User: The target is a restriction endonuclease subunit S from Bacteroidales: MPINQNLEAMAKQLYDYWFVQFDFPNEEGKPYKSSGGEMVWNEKLKRKIPNEWDNCKLKDFINLFDSKRIPLSSKDREERKGNYPYYGATGIMDYVNEYIFDGDYILLAEDGSTSDSKGFPIVQYIWGKNWVNNHAHIILPKNEQYLMFTYQMLRSIPAKQIETGSIQKKISQENLCEYNMVLPNSILIEKYESIISPLWEKRKLCIEEINALIKQRDELLPLLMNGQASVNSDLSTLFNPLCC

The starting binder is this nanobody: DVQLVESGGGLVNPGGSLRLSCAASGRTPSPLPMGWFRQAPGKEREFVVAISHSGRTKDAVSLEGRFTISRDNAKNTVYLQINSLRPEDTAVYYCASLRSFRYGRGDNEELVEYWGQGTLVTVSS

A model of the two together, with the target as the first chain:
């Protein structure tokens, strides 16, 4: 399994263990709930959560950047072909010569396919220079130090709790913002981030190396077809990713 | 950064009431628990009351329920209502944001992430 897929799976597994199963380390380093940690009823969430935890609406935890979205037709994109990803609801749709976002962001599908096969929202983590259309919500946590927690938390929301419509389902800004989330204490969120953020940065570097190697391969293939490149041994490094 | 600005302090007669406010602002305000602490002249700073983001509260047992905390999340503001004021309530009152809403813990200053500058309440004798 590639290292970048292992790092993503580990981030999800740790999130689920700590924040869904409530087995984060207690003061003695033991699993909180499994070691008899106090669980208290929360009326807003209609379930038991750890004693020091709370609830909040997503609007109190995140910012939306949807006002900056610009859809481009196929004709518009043909007139501005380039190297910056053009994101839609579920992935990259095209590449354009301009960008409107530069940084790390979370995308959540608004319409089209509003849920994955397991019934959870389709969430993307993007970074660098990108264009985003009007079919994905663009999200950051209000505390930008909480980026990895927020990414996983959004992936854990049952899509049917935030969808509207019967035939053409949509996750509206209103339903997203009014969702009541489980709010862990900030000490635990910070601990999660301290473990996962460095690994996630390594994952990003690994993906960038793969993309750079793919680009070098694509530039070298025409030279090999024309007999301009040297022996095959020069190509072996393009197919041996360092992190993946 | 969270910035906390207290207001509403002043001189009050014994038996009176006073309402303190704490406005929270910053580039990335978080849905944090909030609290009030106080420091009387010559004494250590002590816990008064706290409130979770969702509105759960706790107070110091010794204050006999005279101190009530509330919050308005739309305004990012926390309030402290002080009733039946006594001369021993004279202190600098500090707003604080908390990293956790720990129930029953005596050493609550370890949970403080950000402090306000404080506001003086003087109860005349």
């Amino acid at each position: 399994m590639p290292i970048n897929q292992n790092l993503e799976a580990m981030a999800k597994q740790l999130y689920d263990y700590w924040f869904v199963q409530f087995d984060f380390p207690n003061e003695e380093g033991k699993p909180y709930k499994s070691s008899g940690g106090e669980m208290v009823w929360n009326e807003k969430l209609k379930r038991k959560i750890p004693n020091e935890w709370d609830n909040c609406k997503l609007k109190d935890f995140i910012n939306l950047f949807d006002s900056k979205r610009i859809p481009l037709s196929s004709k518009d994109r043909e007139e501005r072909k380039g190297n910056y990803p053009y994101y839609g609801a579920t992935g990259i749709m095209d590449y354009v010569n301009e960008y409107i976002f530069d940084g790390d962001y979370i995308l959540l599908a608004e319409d089209g396919s509003t849920s994955d096969s397991k019934g959870f929202p389709i969430v993307q983590y993007i970074w660098g220079k990108n264009w985003v259309n009007n079919h994905a919500h663009i999200i950051l946590p209000k505390n930008e130090q909480y980026l990895m927690f927020t990414y996983q938390m959004l992936r854990s929301i049952p899509a049917k709790q935030i969808e509207t419509g019967s035939i053409q389902k949509k996750i509206s800004q209103e339903n997203l913002c009014e969702y009541n989330m489980v709010l862990p204490n900030s000490i635990l969120i910070e601990k999660y981030e301290s473990i996962i953020s460095p690994l996630w940065e390594k994952r990003k570097l690994c993906i960038e190396e793969i993309n750079a190697l793919i680009k070098q391969r694509d530039e070298l293939l025409p030279l090999l077809m024309n007999g301009q490149a040297s022996v095959n041994s020069d190509l072996s490094t393009l197919f041996n990713p360092l992190c993946c | 950064d969270v910035q906390l600005v207290e207001s509403g302090g002043g001189l009050v007669n014994p038996g009176g009431s006073l309402r303190l406010s704490c406005a929270a602002s910053g580039r990335t305000p978080s849905p944090l628990p909030m609290g009030w602490f106080r420091q009387a002249p010559g004494k250590e700073r002590e816990f008064v009351v706290a409130i979770s983001h969702s509105g759960r509260t706790k107070d110091a047992v010794s204050l006999e329920g005279r101190f009530t905390i509330s919050r308005d999340n739309a305004k990012n503001t926390v309030y402290l209502q002080i009733n039946s004021l006594r001369p021993e309530d004279t202190a600098v009152y500090y707003c604080a944001s908390l990293r956790s809403f720990r129930y029953g813990r005596g050493d609550n200053e370890e949970l403080v992430e950000y402090w306000g500058q404080g506001t003086l309440v003087t109860v005349s004798s």

How does it sit on the target?

Advisor: All structures and binding effects here are computed, not measured. Numbering runs sequentially along each chain.

In the binder's CDR1, Pro31 rests against target Cys56, Asp60, Phe61 and Leu183. In CDR2, Ser52, Ser54 and the His53 backbone hydrogen-bond to target Asp54, while Arg56 bonds to the target backbone at Asn51 and Trp53. In CDR3, Arg99 and Arg102 form salt bridges with target Glu190 and Glu52, respectively.

User: What do the binder swaps P29Y and R99F do?

Advisor: Predicted binding is greatly reduced, so the starting design remains the baseline. Pro29 only grazes target Lys142, whereas Arg99 engages target Ser186, Ile187 and Glu190. Phenylalanine cannot form a salt bridge, but the variant has no reliable pose to show which swap matters.

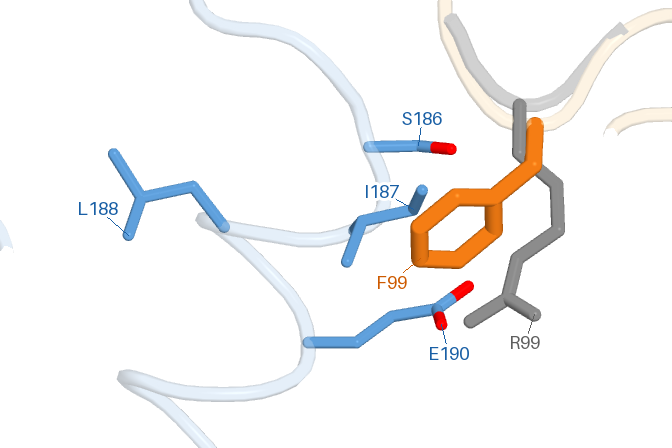
R99F overlaid on the earlier pose, with the old side chain gray, the new one orange, and target Ser186, Ile187 and Glu190 blue. Throughout, dashed lines are the polar contacts of just the one model drawn; a bond that most other predictions lack is treated as absent in the text.

User: What about T28H with R99V?

Advisor: The modelled interaction gets weaker. His28 loses threonine's contact with target Lys142. Val99 keeps the backbone bonds to target Ser186 and the packing against Ile187, but gives up the Glu190 salt bridge. Either loss could contribute.

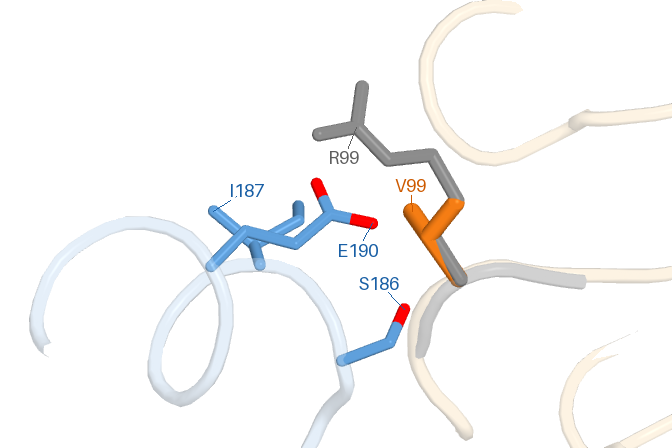
R99V beside target Ser186, Ile187 and Glu190.

User: And S30R with R56L?

Advisor: This is a far poorer predicted binder. Ser30 only brushes target Asn143, while Arg56 donates hydrogen bonds to the target backbone, which leucine's side chain cannot do. That is a plausible cause, though the variant cannot be placed with confidence.

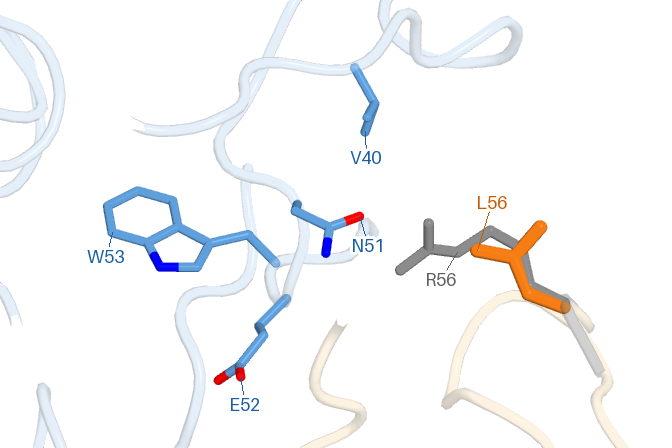
R56L overlaid on the earlier pose, near target Asn51, Glu52 and Trp53.

User: How do P31I and Y103P fare?

Advisor: The pair is predicted to be beneficial and becomes the baseline. Ile31 contacts target Asp60, Phe61 and Leu183, though no longer Cys56, and its larger, branched side chain may suit this partly hydrophobic patch. Pro103, like the tyrosine, only skims target Asn51. Elsewhere, binder Arg27 gains contact with target Asn143, and binder His53 loses its hydrogen bond to target Asp60. Neither swap can be credited alone.

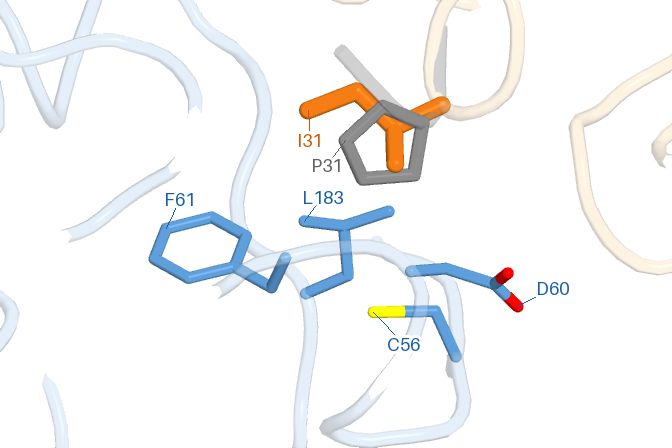
P31I among target Cys56, Asp60, Phe61 and Leu183.

User: From there, what do S54E and F101D do?

Advisor: They are predicted to diminish binding sharply. Ser54 hydrogen-bonds to target Asp54, and Phe101 lightly touches target Glu52. No dependable pose emerges, but placing two carboxylates beside acidic residues may cause repulsion.

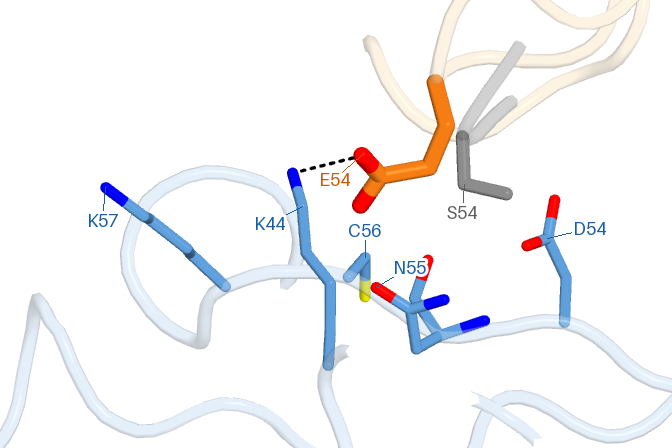
S54E with target Lys44, Asp54 and Lys57.

User: What happens with S30F and R56P?

Advisor: The modelled interaction gets much weaker. Ser30 has only marginal contact with target Asp60, and neither new residue touches the target steadily. Nearby CDR1 contacts shift, but the likelier cost is losing Arg56's bonds to target Asn51 and Trp53, since proline has no hydrogen-bond donor.

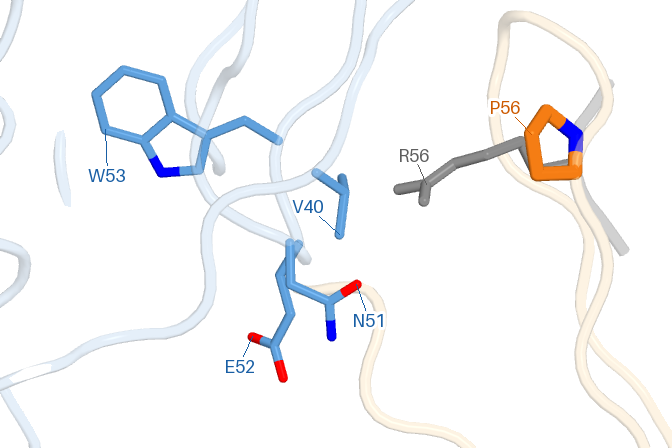
R56P near target Asn51, Glu52 and Trp53.

User: And H53G with R105S?

Advisor: Predicted binding is essentially unchanged, and the baseline stays. Gly53 keeps the backbone bond to target Asp54 but loses the packing against Cys56 and Asp60. Ser105 drops a salt bridge to target Glu27. Those contacts may be dispensable, or offset by a new hydrogen bond from binder Arg27 to target Asn143.

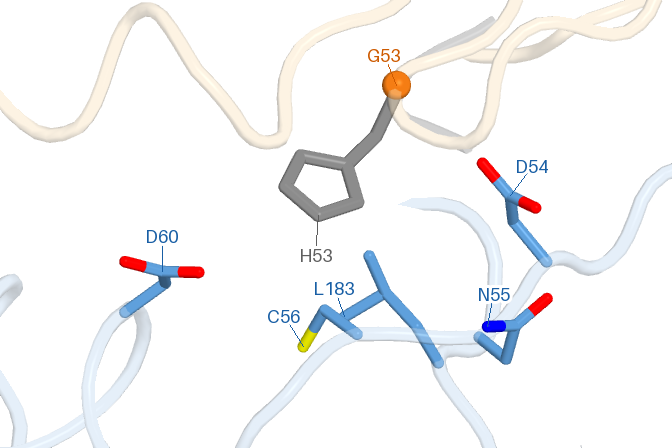
H53G beside target Asp54, Cys56 and Asp60.

User: What comes of I31T and R102P?

Advisor: This step is predicted to be strongly deleterious. The smaller, more polar Thr31 touches target Cys56 but loses Phe61. Pro102 forfeits arginine's salt bridges to target Glu27 and Glu52, and binder Arg27 and Thr28 lose contacts too. Both hydrophobic packing and charge pairing may suffer.

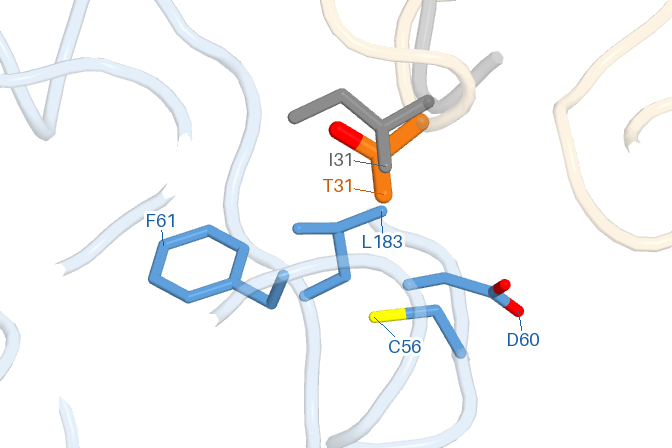
I31T among target Cys56, Asp60, Phe61 and Leu183.

User: How about S52G with R56Y?

Advisor: Predicted binding is reduced by a large margin. Glycine lacks the hydroxyl that bonds to target Asp54, and tyrosine cannot match arginine's several donors. There is no trustworthy pose, but all three Arg56 replacements accompany large setbacks. That suggests the arginine matters, although each comes with a second swap.

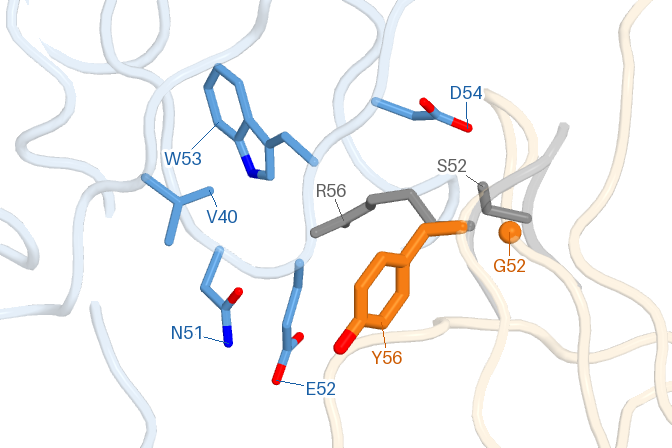
R56Y and S52G overlaid on the earlier pose, near target Asn51, Trp53 and Asp54.

User: What do R27G and R99F give?

Advisor: They give a poorer predicted binder. Gly27 trades packing against target Asn143 for a faint touch on Lys142. Phe99, like valine earlier, holds on to target Ser186 and Ile187 but cannot pair with Glu190, which suggests that a positive charge helps here.

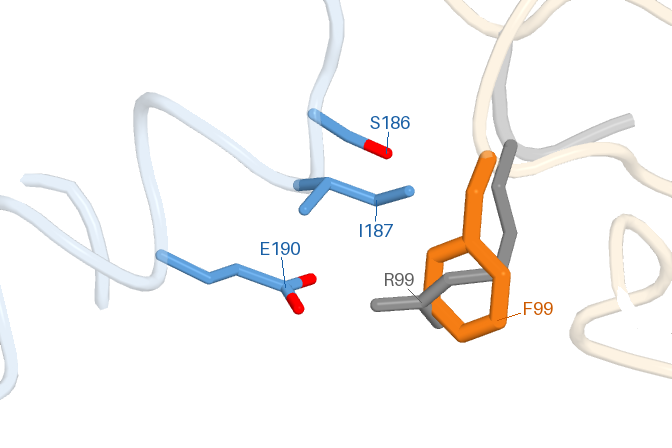
R99F beside target Ser186, Ile187 and Glu190.

User: And R102P with P103Y?

Advisor: The modelled interaction gets weaker. Tyr103 hydrogen-bonds to target Asn51 and lies against Asn51 and Glu52, but Pro102 again loses both salt bridges. Binder Arg56 and Ser100 also lose bonds to target Trp53 and Glu52, respectively. The tyrosine's gains apparently do not cover these losses.

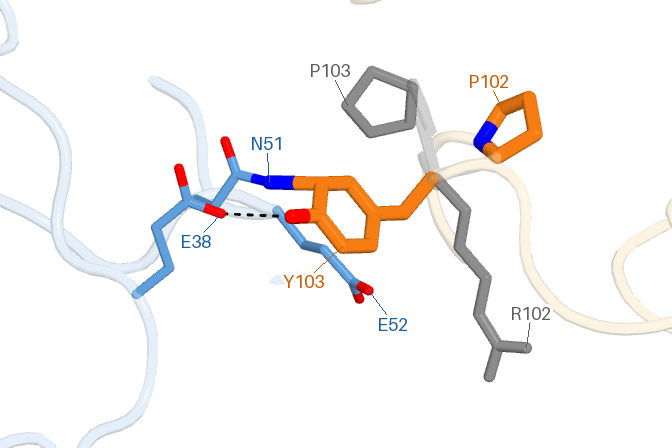
P103Y and R102P near target Glu38, Asn51 and Glu52, with the old binder overlaid on the new pose.

User: What does S100I do alone?

Advisor: It is predicted to boost binding and joins Ile31 and Pro103 in the baseline. Ser100 hydrogen-bonds to target Glu52 and touches Asn185, whereas Ile100 packs against both and reaches Ile187. Binder Pro103 also settles against target Glu52. The added nonpolar contact seems to outweigh losing the hydrogen bond and binder Arg102's bridge to target Glu27.

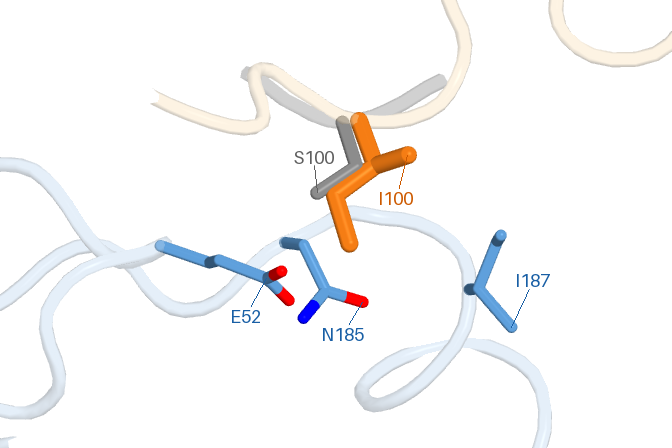
S100I with target Glu52, Asn185 and Ile187.

User: What about H53F with L111D?

Advisor: Predicted binding is improved, and both swaps are carried forward. Phe53, like histidine, bonds through its backbone to target Asp54 and rests on Cys56 and Asp60. Position 111 has no lasting target contact before or after, and binder Arg102 stops packing against target Glu52. A less polar ring may suit the site, but the contacts do not explain the gain.

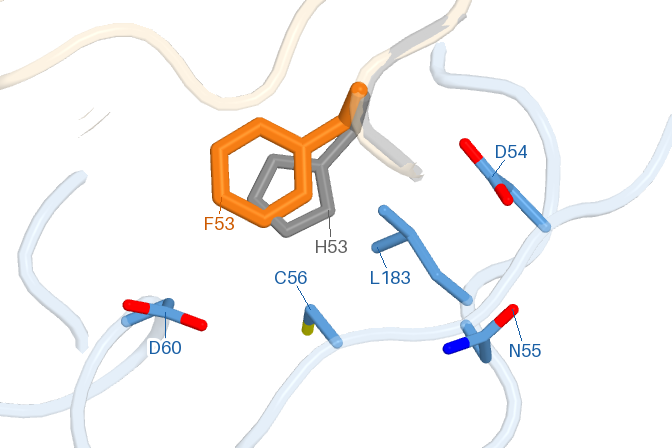
H53F beside target Asp54, Cys56 and Asp60.

User: And G104D with G106P?

Advisor: This step is predicted to be neutral, so neither swap is kept. Neither glycine contacts the target steadily, nor does Pro106. Asp104 gains a hydrogen bond to target Asn51 but sits near the target's negatively charged Glu38, and the two effects may cancel.

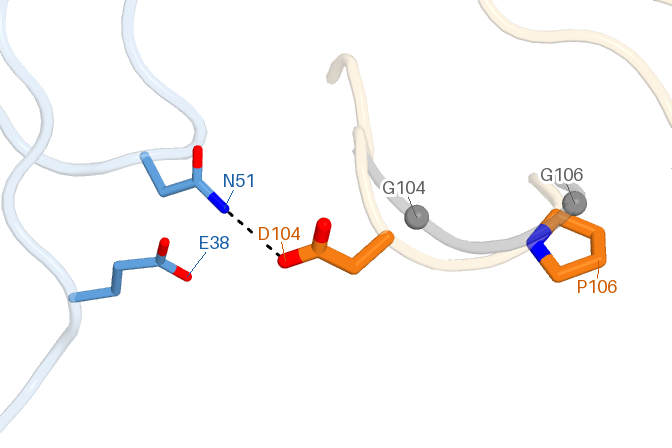
G104D and G106P with target Glu38 and Asn51.

User: Which design comes out best overall?

Advisor: The one carrying P31I, H53F, S100I, Y103P and L111D is a far better predicted binder than the start, with a confidently modelled interface: DVQLVESGGGLVNPGGSLRLSCAASGRTPSILPMGWFRQAPGKEREFVVAISFSGRTKDAVSLEGRFTISRDNAKNTVYLQINSLRPEDTAVYYCASLRIFRPGRGDNEEDVEYWGQGTLVTVSS

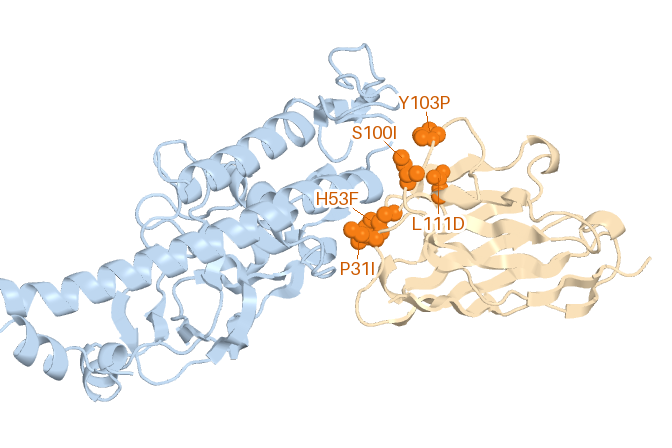
The final complex, with the target pale blue, the binder pale orange and the side chains that differ from the start as orange spheres.

User: What does this target want from a binder?

Advisor: The predictions favor hydrophobic packing flanked by hydrogen-bond donors and positive charges. Isoleucine at binder position 100, reaching target Ile187, is the only swap supported in isolation. Isoleucine at 31, against target Phe61 and Leu183, and phenylalanine at 53, against target Cys56 and Asp60, each belong to a favorable pair, as does proline at 103.

They also favor keeping the binder's small hydroxyl residues, Ser52 and Ser54, for target Asp54, its Arg56 for the target backbone at Asn51 and Trp53, and its Arg102 for target Glu27 and Glu52. Binder position 99 holds target Ser186 through its backbone and packs against Ile187. Arginine appears preferable there, although its Glu190 bridge is absent from the final model.

The changes to avoid, all inferred from paired swaps, are acidic residues facing target Asp54 or Glu52, threonine at binder position 31, glycine at 52, and uncharged replacements for the arginines at 56, 99 and 102.